# Covering a mixed greasy and charged face on aldehyde-activating protein

The target here, aldehyde-activating protein from Sinorhizobium, posed a mixed chemical problem. Its binding site offered greasy and aromatic surface, including target W110, F92, F112, L130 and V132. Set among these were charged residues, the acidic target D22 and the basic target R50 and K68, along with stretches of exposed backbone. A binder had to cover the nonpolar parts without stranding charge or leaving polar groups unpaired. Every structure and outcome described below was computed by a model, and none was measured in an experiment.

Target sequence: MVMIAGGCLCGAVRYECEGDPDCSLVCYCRDCQRASGSGHVPAMSMPRERVTISGETRSYAAPGGSGKMTVRHFCPTCGSLLFSTPEVIPDFVNIYAGTLDDPSVFKPTWSFFRHSRAPWDRVPDDLPELPVST

The starting point was a 94-residue minibinder that met the target mostly through four helices.

Starting design: STYKFRDPDGEMQEMNRDEVFEYFGNNDFNRDEVTNLLVSLMEETLKERGYSDEEIKEEAKTFRKHLKKYLAKYPPKDLKRILILLFYFMFLAQ

Predicted starting complex, target first:
């Protein structure tokens, strides 16, 4: 059984994930840029039942591409953006890979919203785009 | 919105989001069927966006190649969940 762990900068919020993610991707959309303060967000999608979260988070809900809300969760003490939960697929948690204890466990398979990429940001040469996003 | 795709029996389907989730959730598909469903969704969407047949064929070839490699690492019991998740990222995420 593979266990993947991470948390916020200050340590107040932690998570543990059982097993490998169902999808690992890098998102270049404008919402992800604004929410993170980065050019992109590397994320891995876990079945919600495999994720255990310790500590209190706060959240901000914004409409996603479906019109349904995507809820982004952060540590209220240090501000770290940790994961999101899309309302339209409530059985999944998208863990933000920058919060992993061991970043090397993150192995992205897809990019998406590459047309929104900032001119100073890059897409790895061999990372395929998930088609038709937007 | 509606989503068009060819089902495993070769029949063209048109479903809204909730119908797609119900259809995907109520059926078991093998790897080839999952691949074909996702590629067909992509092909029909590109057709609606005005892509040429040649452009669609090339995009489908590339996507199918990457999908097959990606899906090969998941056992059959996980494929339903993967299909639903990729549909979400392709069409409903932002």
């Amino acid at each position: 059984m593979v266990m993947i762990a991470g948390g916020c900068l200050c340590g107040a919020v932690r998570y543990e994930c059982e097993g490998d993610p169902d999808c690992s991707l890098v998102c270049y959309c404008r919402d992800c840029q604004r929410a993170s303060g980065s050019g992109h967000v590397p994320a891995m999608s876990m079945p919600r039942e495999r994720v255990t979260i310790s500590g209190e988070t706060r959240s901000y809900a914004a409409p996603g591409g479906s019109g349904k809300m995507t809820v982004r969760h952060f540590c209220p003490t240090c501000g770290s953006l940790l994961f999101s939960t899309p309302e339209v697929i409530p059985d999944f948690v998208n863990i933000y890979a920058g919060t992993l204890d061991d970043p090397s466990v993150f192995k992205p398979t897809w990019s998406f919203f590459r047309h929104s990429r900032a001119p100073w940001d890059r897409v790895p040469d061999d990372l395929p785009e998930l088609p038709v996003s937007t | 919105s509606t989503y068009k795709f060819r089902d495993p029996d070769g029949e063209m389907q048109e479903m809204n989001r909730d119908e797609v989730f119900e259809y995907f959730g109520n059926n078991d598909f093998n790897r080839d069927e999952v691949t074909n469903l996702l590629v067909s969704l992509m092909e029909e969407t590109l057709k609606e966006r005005g892509y040429s047949d040649e452009e669609i064929k090339e995009e489908a070839k590339t996507f199918r190649k990457h999908l097959k490699k990606y899906l090969a690492k998941y056992p059959p019991k996980d494929l339903k969940r993967i299909l639903i998740l990729l549909f979400y990222f392709m069409f409903l995420a932002q």

Helix 1 of the binder lay near target K68 and V88, helix 2 near target V132, helix 3 near target W110, and helix 4 ran across the middle of the site. Each design below carried several mutations at once and was compared with the best design so far.

## R17->W and L67->S

In the starting binder, R17 on helix 1 leaned on target V88 with its positive charge close to target K68. L67 on helix 3 packed against target W110. This design changed both, to tryptophan and serine.

It came out level in the prediction, so neither mutation was kept. W17 packed on target K68 and V88, while S67 made only slight contact with target W110. Removing the like charge may have helped, with the smaller, more polar S67 offsetting it, but the pair cannot be separated.

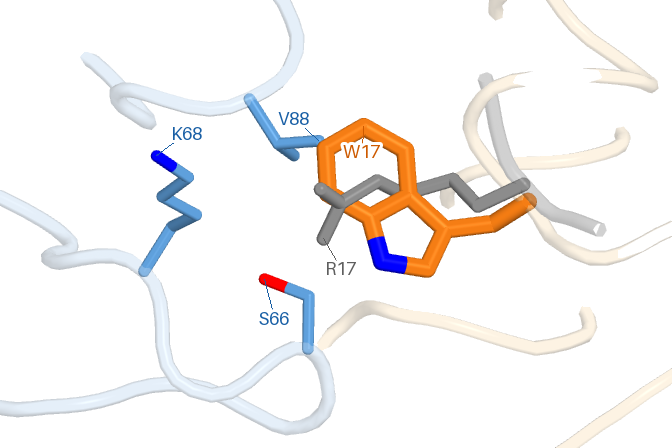
The R17->W mutation, with the old side chain in gray, the new one in orange, and target residues S66, K68 and V88 in blue. Each close-up shows one of several predicted models, with close polar atoms joined by dashes; the text counts only contacts that most of the models share.

## I82->V, I84->F and Y88->R

These three positions are on helix 4. I82 packed on target D22, I84 just brushed target I89, and Y88 covered target P86, V88 and I89.

The predicted effect was negative, and the starting binder remained the best design so far. V82 and F84 had no lasting contact with the target, and R88 kept only target I89. A likely contributor is the exchange of an aromatic ring for a charged chain over a largely nonpolar patch, though the other two mutations may share the blame.

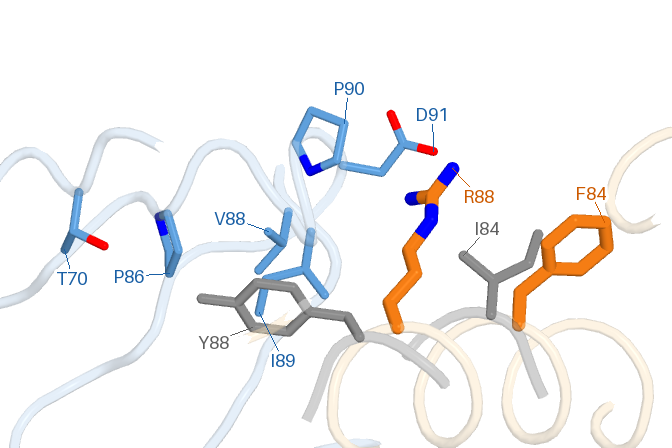
The Y88->R and I84->F mutations beside target residues T70, P86, V88, I89, P90 and D91.

## F89->L and L92->P

F89 on helix 4 sat among target C23, L25, F112 and L130. Near the end of the same helix, L92 paired its backbone with that of target G65 and S66, and its side chain packed on target S66 and V88. The mutations were to leucine and proline.

This design came out far behind in the prediction and was set aside. L89 kept most of its contacts but lost target L130. P92 lost all of its former ones and packed on target F113 instead. Proline is poorly suited to backbone hydrogen bonding, which probably explains part of the drop.

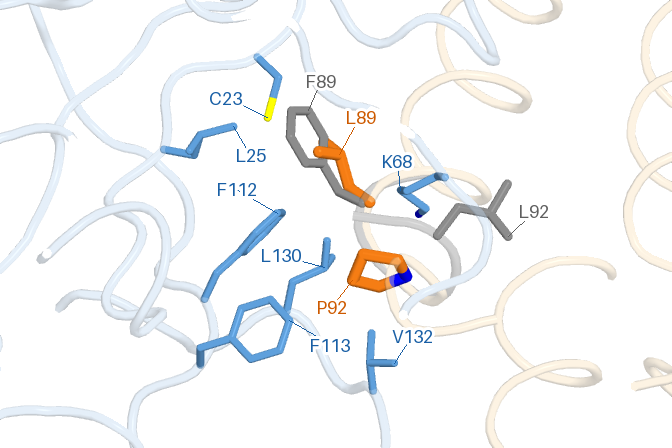
The F89->L and L92->P mutations with target residues C23, L25, K68, F112, F113, L130 and V132.

## Y70->F, I82->F and F91->T

Y70 on helix 3 hydrogen-bonded to the backbone of target D22 and packed on target T109 and W110. I82 rested on target D22, and F91, also on helix 4, on target V132. All three were replaced together.

The prediction put this design far behind, and the best design so far did not change. F70 kept only target T109, F82 still packed on target D22, and T91 lost its hold on target V132. Phenylalanine has no hydroxyl with which to replace the tyrosine's hydrogen bond, a plausible part of the cost alongside the shrunken side chain at 91.

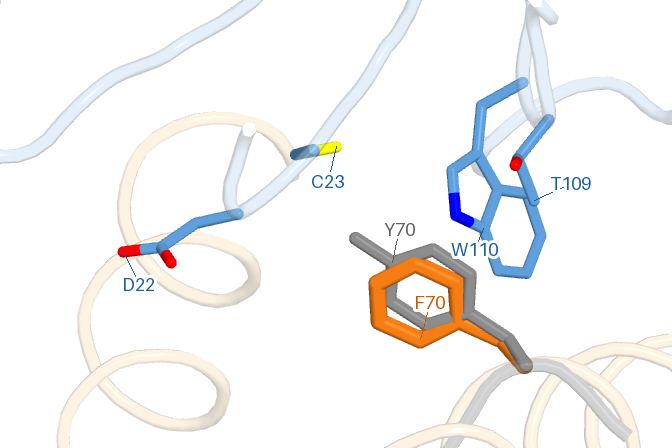
The Y70->F mutation near target residues D22, C23, T109 and W110.

## F91->Y, L92->P and Q94->I

F91 packed on target V132, L92 held the backbone of target G65 and S66, and Q94, in the loop after helix 4, packed on target G64 and G65. This design changed all three.

It too came out far behind, and nothing was carried forward. Y91 still packed on target V132. P92 again gave up the backbone pairing and moved to target F113, while I94 left the glycines for a slight touch on target T134. The lost backbone pairing is again a likely contributor, but I94 may have added to it.

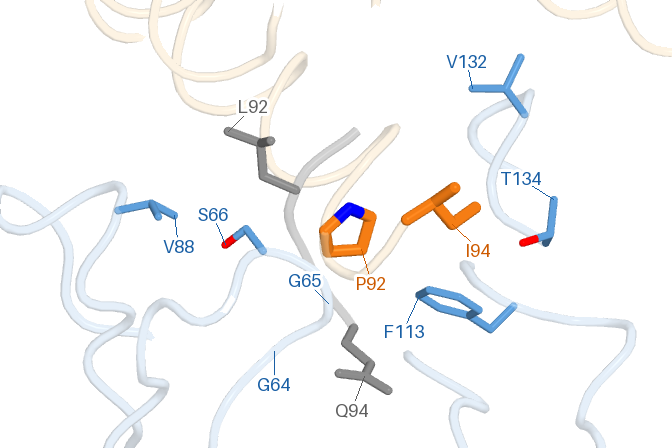
The L92->P and Q94->I mutations with target residues G64, G65, S66, V88, F113, V132 and T134.

## F21->L and Y70->H

F21 on helix 1 packed on target V88 and I89. Y70 was still the tyrosine bonded to the backbone of target D22 and packed on target T109 and W110.

This design came out ahead in the prediction, and both mutations were carried forward. L21 had only light contact with target V88 and I89. H70 kept the hydrogen bond to the backbone of target D22, added one to target W110, and packed on target C23. A side chain that is both polar and aromatic seems to suit this spot, although the contacts cannot show how much L21 contributed.

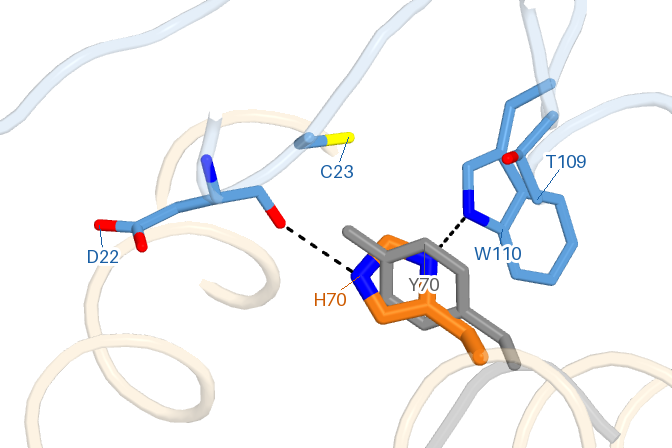
The Y70->H mutation with target residues D22, C23, T109 and W110.

## R17->F, D18->E and Y74->F

In the new best design, R17 hydrogen-bonded to the backbone of target S66 and packed on target K68 despite the like charge. Its neighbor D18 had no steady contact. Y74, in the loop before helix 4, bonded to the backbone of target P21 and D22 and packed on target D22.

The predicted effect was positive, and all three mutations were kept. F17 packed on target S66, K68 and V88, E18 lightly touched target K68, and F74 kept its packing but lost both hydrogen bonds. Relief from the like charge at 17 may have helped. It cannot be the whole story, since R17->W had removed that charge too, without a gain.

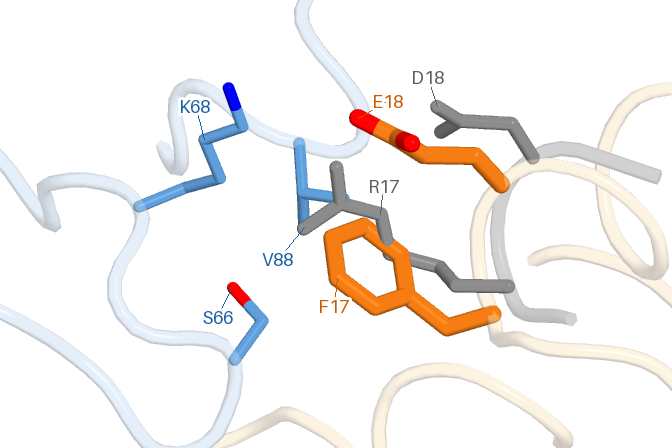
The R17->F and D18->E mutations around target residues S66, K68 and V88.

## L21->W and L86->E

L21 grazed target V88, and L86 on helix 4 grazed target C23 and W110. The mutations introduced a large aromatic at one position and a negative charge at the other.

The design came out behind in the prediction, so both leucines stayed. W21 packed on target V88 and I89, and E86 hydrogen-bonded to target W110. The new contacts do not explain the result. Elsewhere, though, H70 lost its contacts with target C23 and its hydrogen bond to target W110, and F17 lost target S66, which may have outweighed the gains.

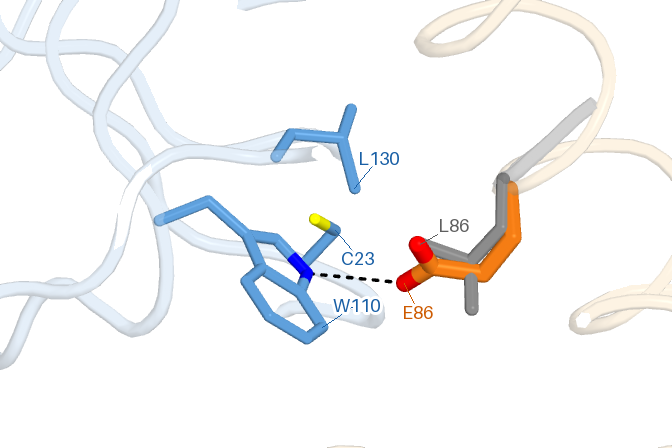
The L86->E mutation near target residues C23, W110 and L130.

## L21->F and H66->V

This design returned position 21 to phenylalanine and changed H66, a helix 3 residue packed on target W110 and P128, to valine.

It finished level with the best design so far, which was left unchanged. F21 regained target V88 and I89. V66 kept target W110 but lost target P128, and H70 again lost target C23 and its bond to target W110. The local gains and losses may simply have balanced.

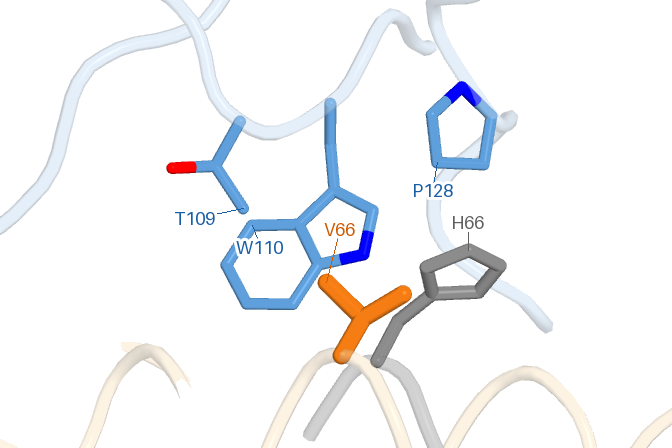
The H66->V mutation with target residues T109, W110 and P128.

## R81->L, L85->Y and F91->W

R81 on helix 4 formed a salt bridge with target D22 and packed on target D22, P47 and F92, though target R50 was close by. L85 packed on target D22, S45 and F92, and F91 on target V132.

The prediction placed this design far behind, and it was dropped. L81 kept only target F92. Y85 held its contacts and added target C23, and W91 stayed on target V132. With the other two still well seated, losing the positive charge opposite target D22 is the likeliest cause, though not an isolated one.

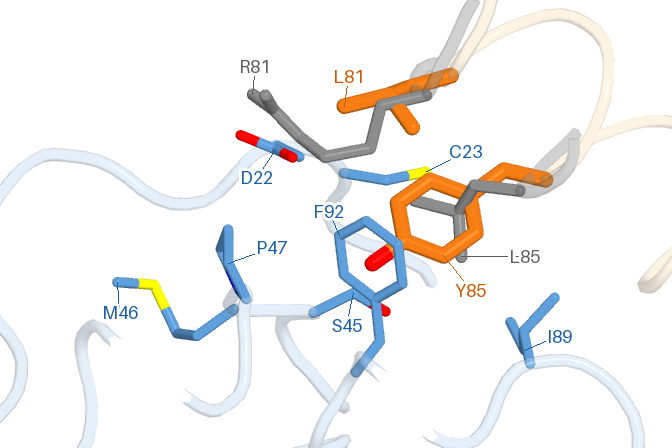
The L85->Y and R81->L mutations with target residues D22, C23, S45, M46, P47, I89 and F92.

## E18->R and Y88->F

E18 lightly touched target K68, and Y88 covered target P86, V88 and I89. The mutations reversed the charge at 18 and removed the hydroxyl at 88.

There was no real change in the prediction, and neither mutation was adopted. R18 lost its touch on target K68, while F88 held the same three target residues as the tyrosine. That fits a site served mainly by the aromatic ring at 88.

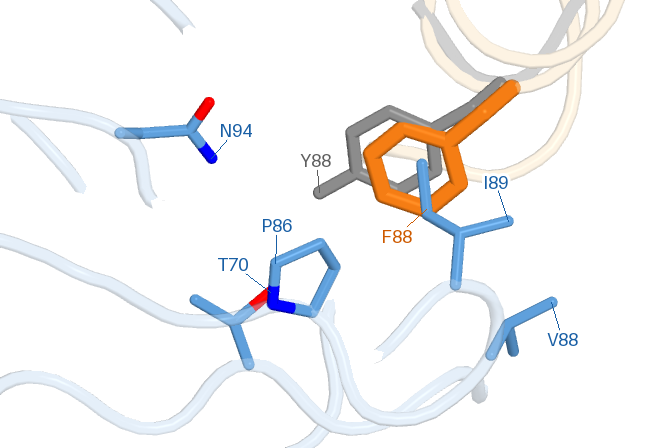
The Y88->F mutation beside target residues T70, P86, V88, I89 and N94.

## F17->Y, I84->K and F91->Y

F17 packed on target S66, K68 and V88, I84 brushed target I89, and F91 packed on target V132. Each gained a polar group in this design.

The result was a tie in the prediction, and the best design so far stood. Y17 hydrogen-bonded to target K68 but lost target S66. K84 packed on target I89 and formed a salt bridge with target D91, and Y91 stayed on target V132. H70 meanwhile lost its packing on target W110, which may have offset the new polar contacts.

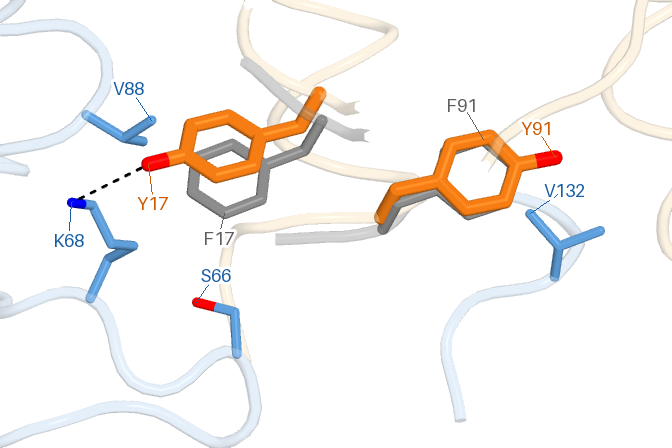
The F17->Y and F91->Y mutations with target residues S66, K68, V88 and V132.

## H66->P and I82->H

H66 packed on target W110 and P128, and I82 on target D22. They became proline and histidine.

This design came out behind and was not kept. P66 held target W110 but not target P128, while H82 still packed on target D22. V66 had lost the same contact without a drop, so the trouble may lie in proline's tendency to disturb a helix, or in H82.

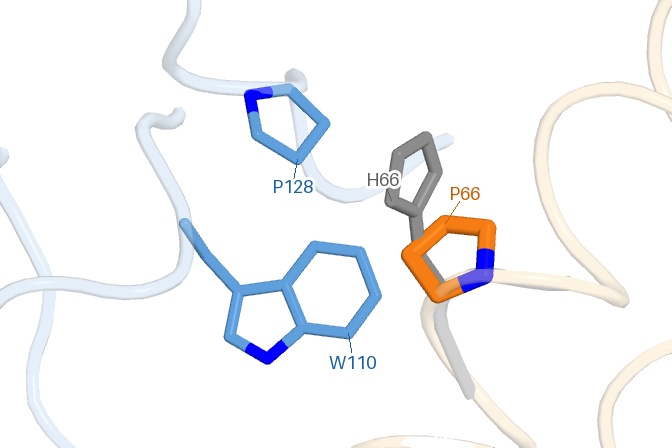
The H66->P mutation near target residues W110 and P128.

## F17->I and L92->F

F17 covered target S66, K68 and V88. L92 paired with the backbone of target G65 and packed on target S66 and V88.

The predicted effect was negative, and both original residues stayed. I17 reached only target V88. F92 kept the backbone pairing and target S66 but lost target V88. E18 gained a salt bridge with target K68, evidently not enough to compensate. The smaller, non-aromatic side chain at 17 probably covered too little, with F92 a possible second cause.

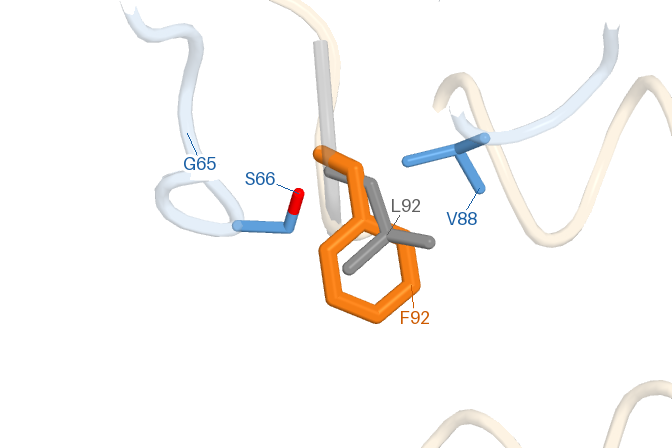
The L92->F mutation with target residues G65, S66 and V88.

## E18->D, L21->M and F89->H

E18 and L21 made only light contacts, with target K68 and V88 respectively. F89 was buried among target C23, L25, S45, F112 and L130.

The design fell behind in the prediction, and none of its mutations went forward. D18 lost its contact, and M21 lightly touched target V88 and I89. H89 hydrogen-bonded to target S45 but kept packing only on target L25. A more polar ring probably suits this largely nonpolar pocket poorly.

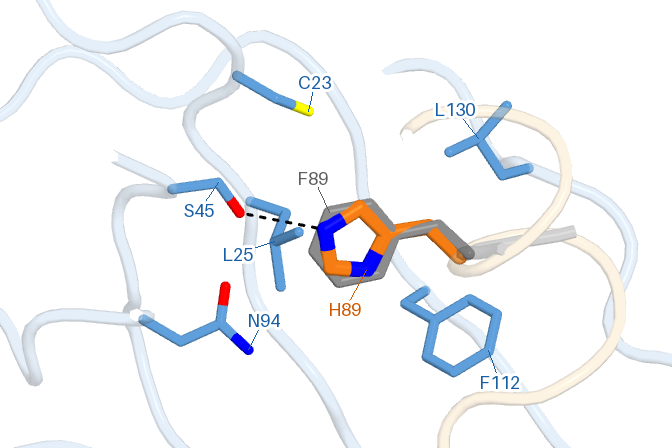
The F89->H mutation with target residues C23, L25, S45, N94, F112 and L130.

## L21->M, F63->Y and F74->Y

L21 grazed target V88, F63 on helix 3 packed on target W110 and P131, and F74 packed on target D22. This design put methionine at 21 and tyrosine at the other two.

It came out behind, and the best design so far was unchanged. M21 touched target V88 and I89, Y63 kept both its contacts, and Y74 recovered its hydrogen bonds to the backbone of target P21 and D22. Nothing at the mutated positions explains the drop.

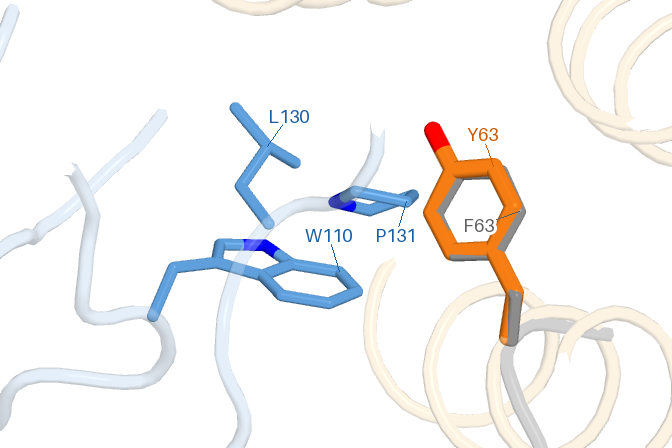
The F63->Y mutation near target residues W110, L130 and P131.

## The final design

The best design overall was the one carrying F21->L and Y70->H, followed by R17->F, D18->E and Y74->F. It came out ahead of the starting binder in the prediction.

Final design: STYKFRDPDGEMQEMNFEEVLEYFGNNDFNRDEVTNLLVSLMEETLKERGYSDEEIKEEAKTFRKHLKKHLAKFPPKDLKRILILLFYFMFLAQ

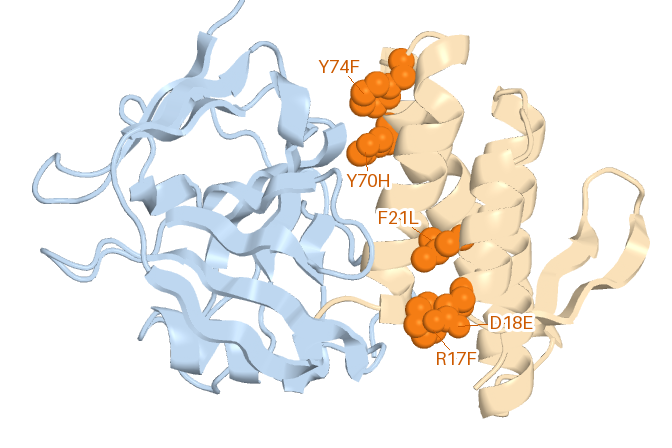
The whole final complex, with the target in pale blue, the binder in pale orange, and side chains that differ from the start as orange spheres.

## What this target wants from a binder

Mutations were always tried in groups, so these lessons are what the predictions favor, not proven effects of single residues.

The center of the interface is helix 4. Position 89 favors a large, nonpolar aromatic against target C23, L25, F112 and L130, as both leucine and histidine appeared in designs that fell behind. Position 81 favors a positive charge to pair with target D22. Position 88 favors an aromatic ring, with or without a hydroxyl, over target P86, V88 and I89. Position 91 tolerates phenylalanine or tyrosine on target V132, while threonine lost that contact.

At position 92, leucine served best among the residues tried. Proline is the clearest thing to avoid there, because both designs that had it lost the backbone pairing and fell far behind.

On helix 3, position 70 favors a side chain that can bond to the backbone of target D22, and histidine looked better than tyrosine in the company of L21. Position 66 can probably lose a little contact, but proline is a risk.

On helix 1, position 17 favors a broad aromatic near target K68 and V88, while isoleucine covered less. Position 21 is less clear: larger side chains there gained contact without bringing a predicted gain. More contact, or one more hydrogen bond, was not in itself a reliable guide to a better design.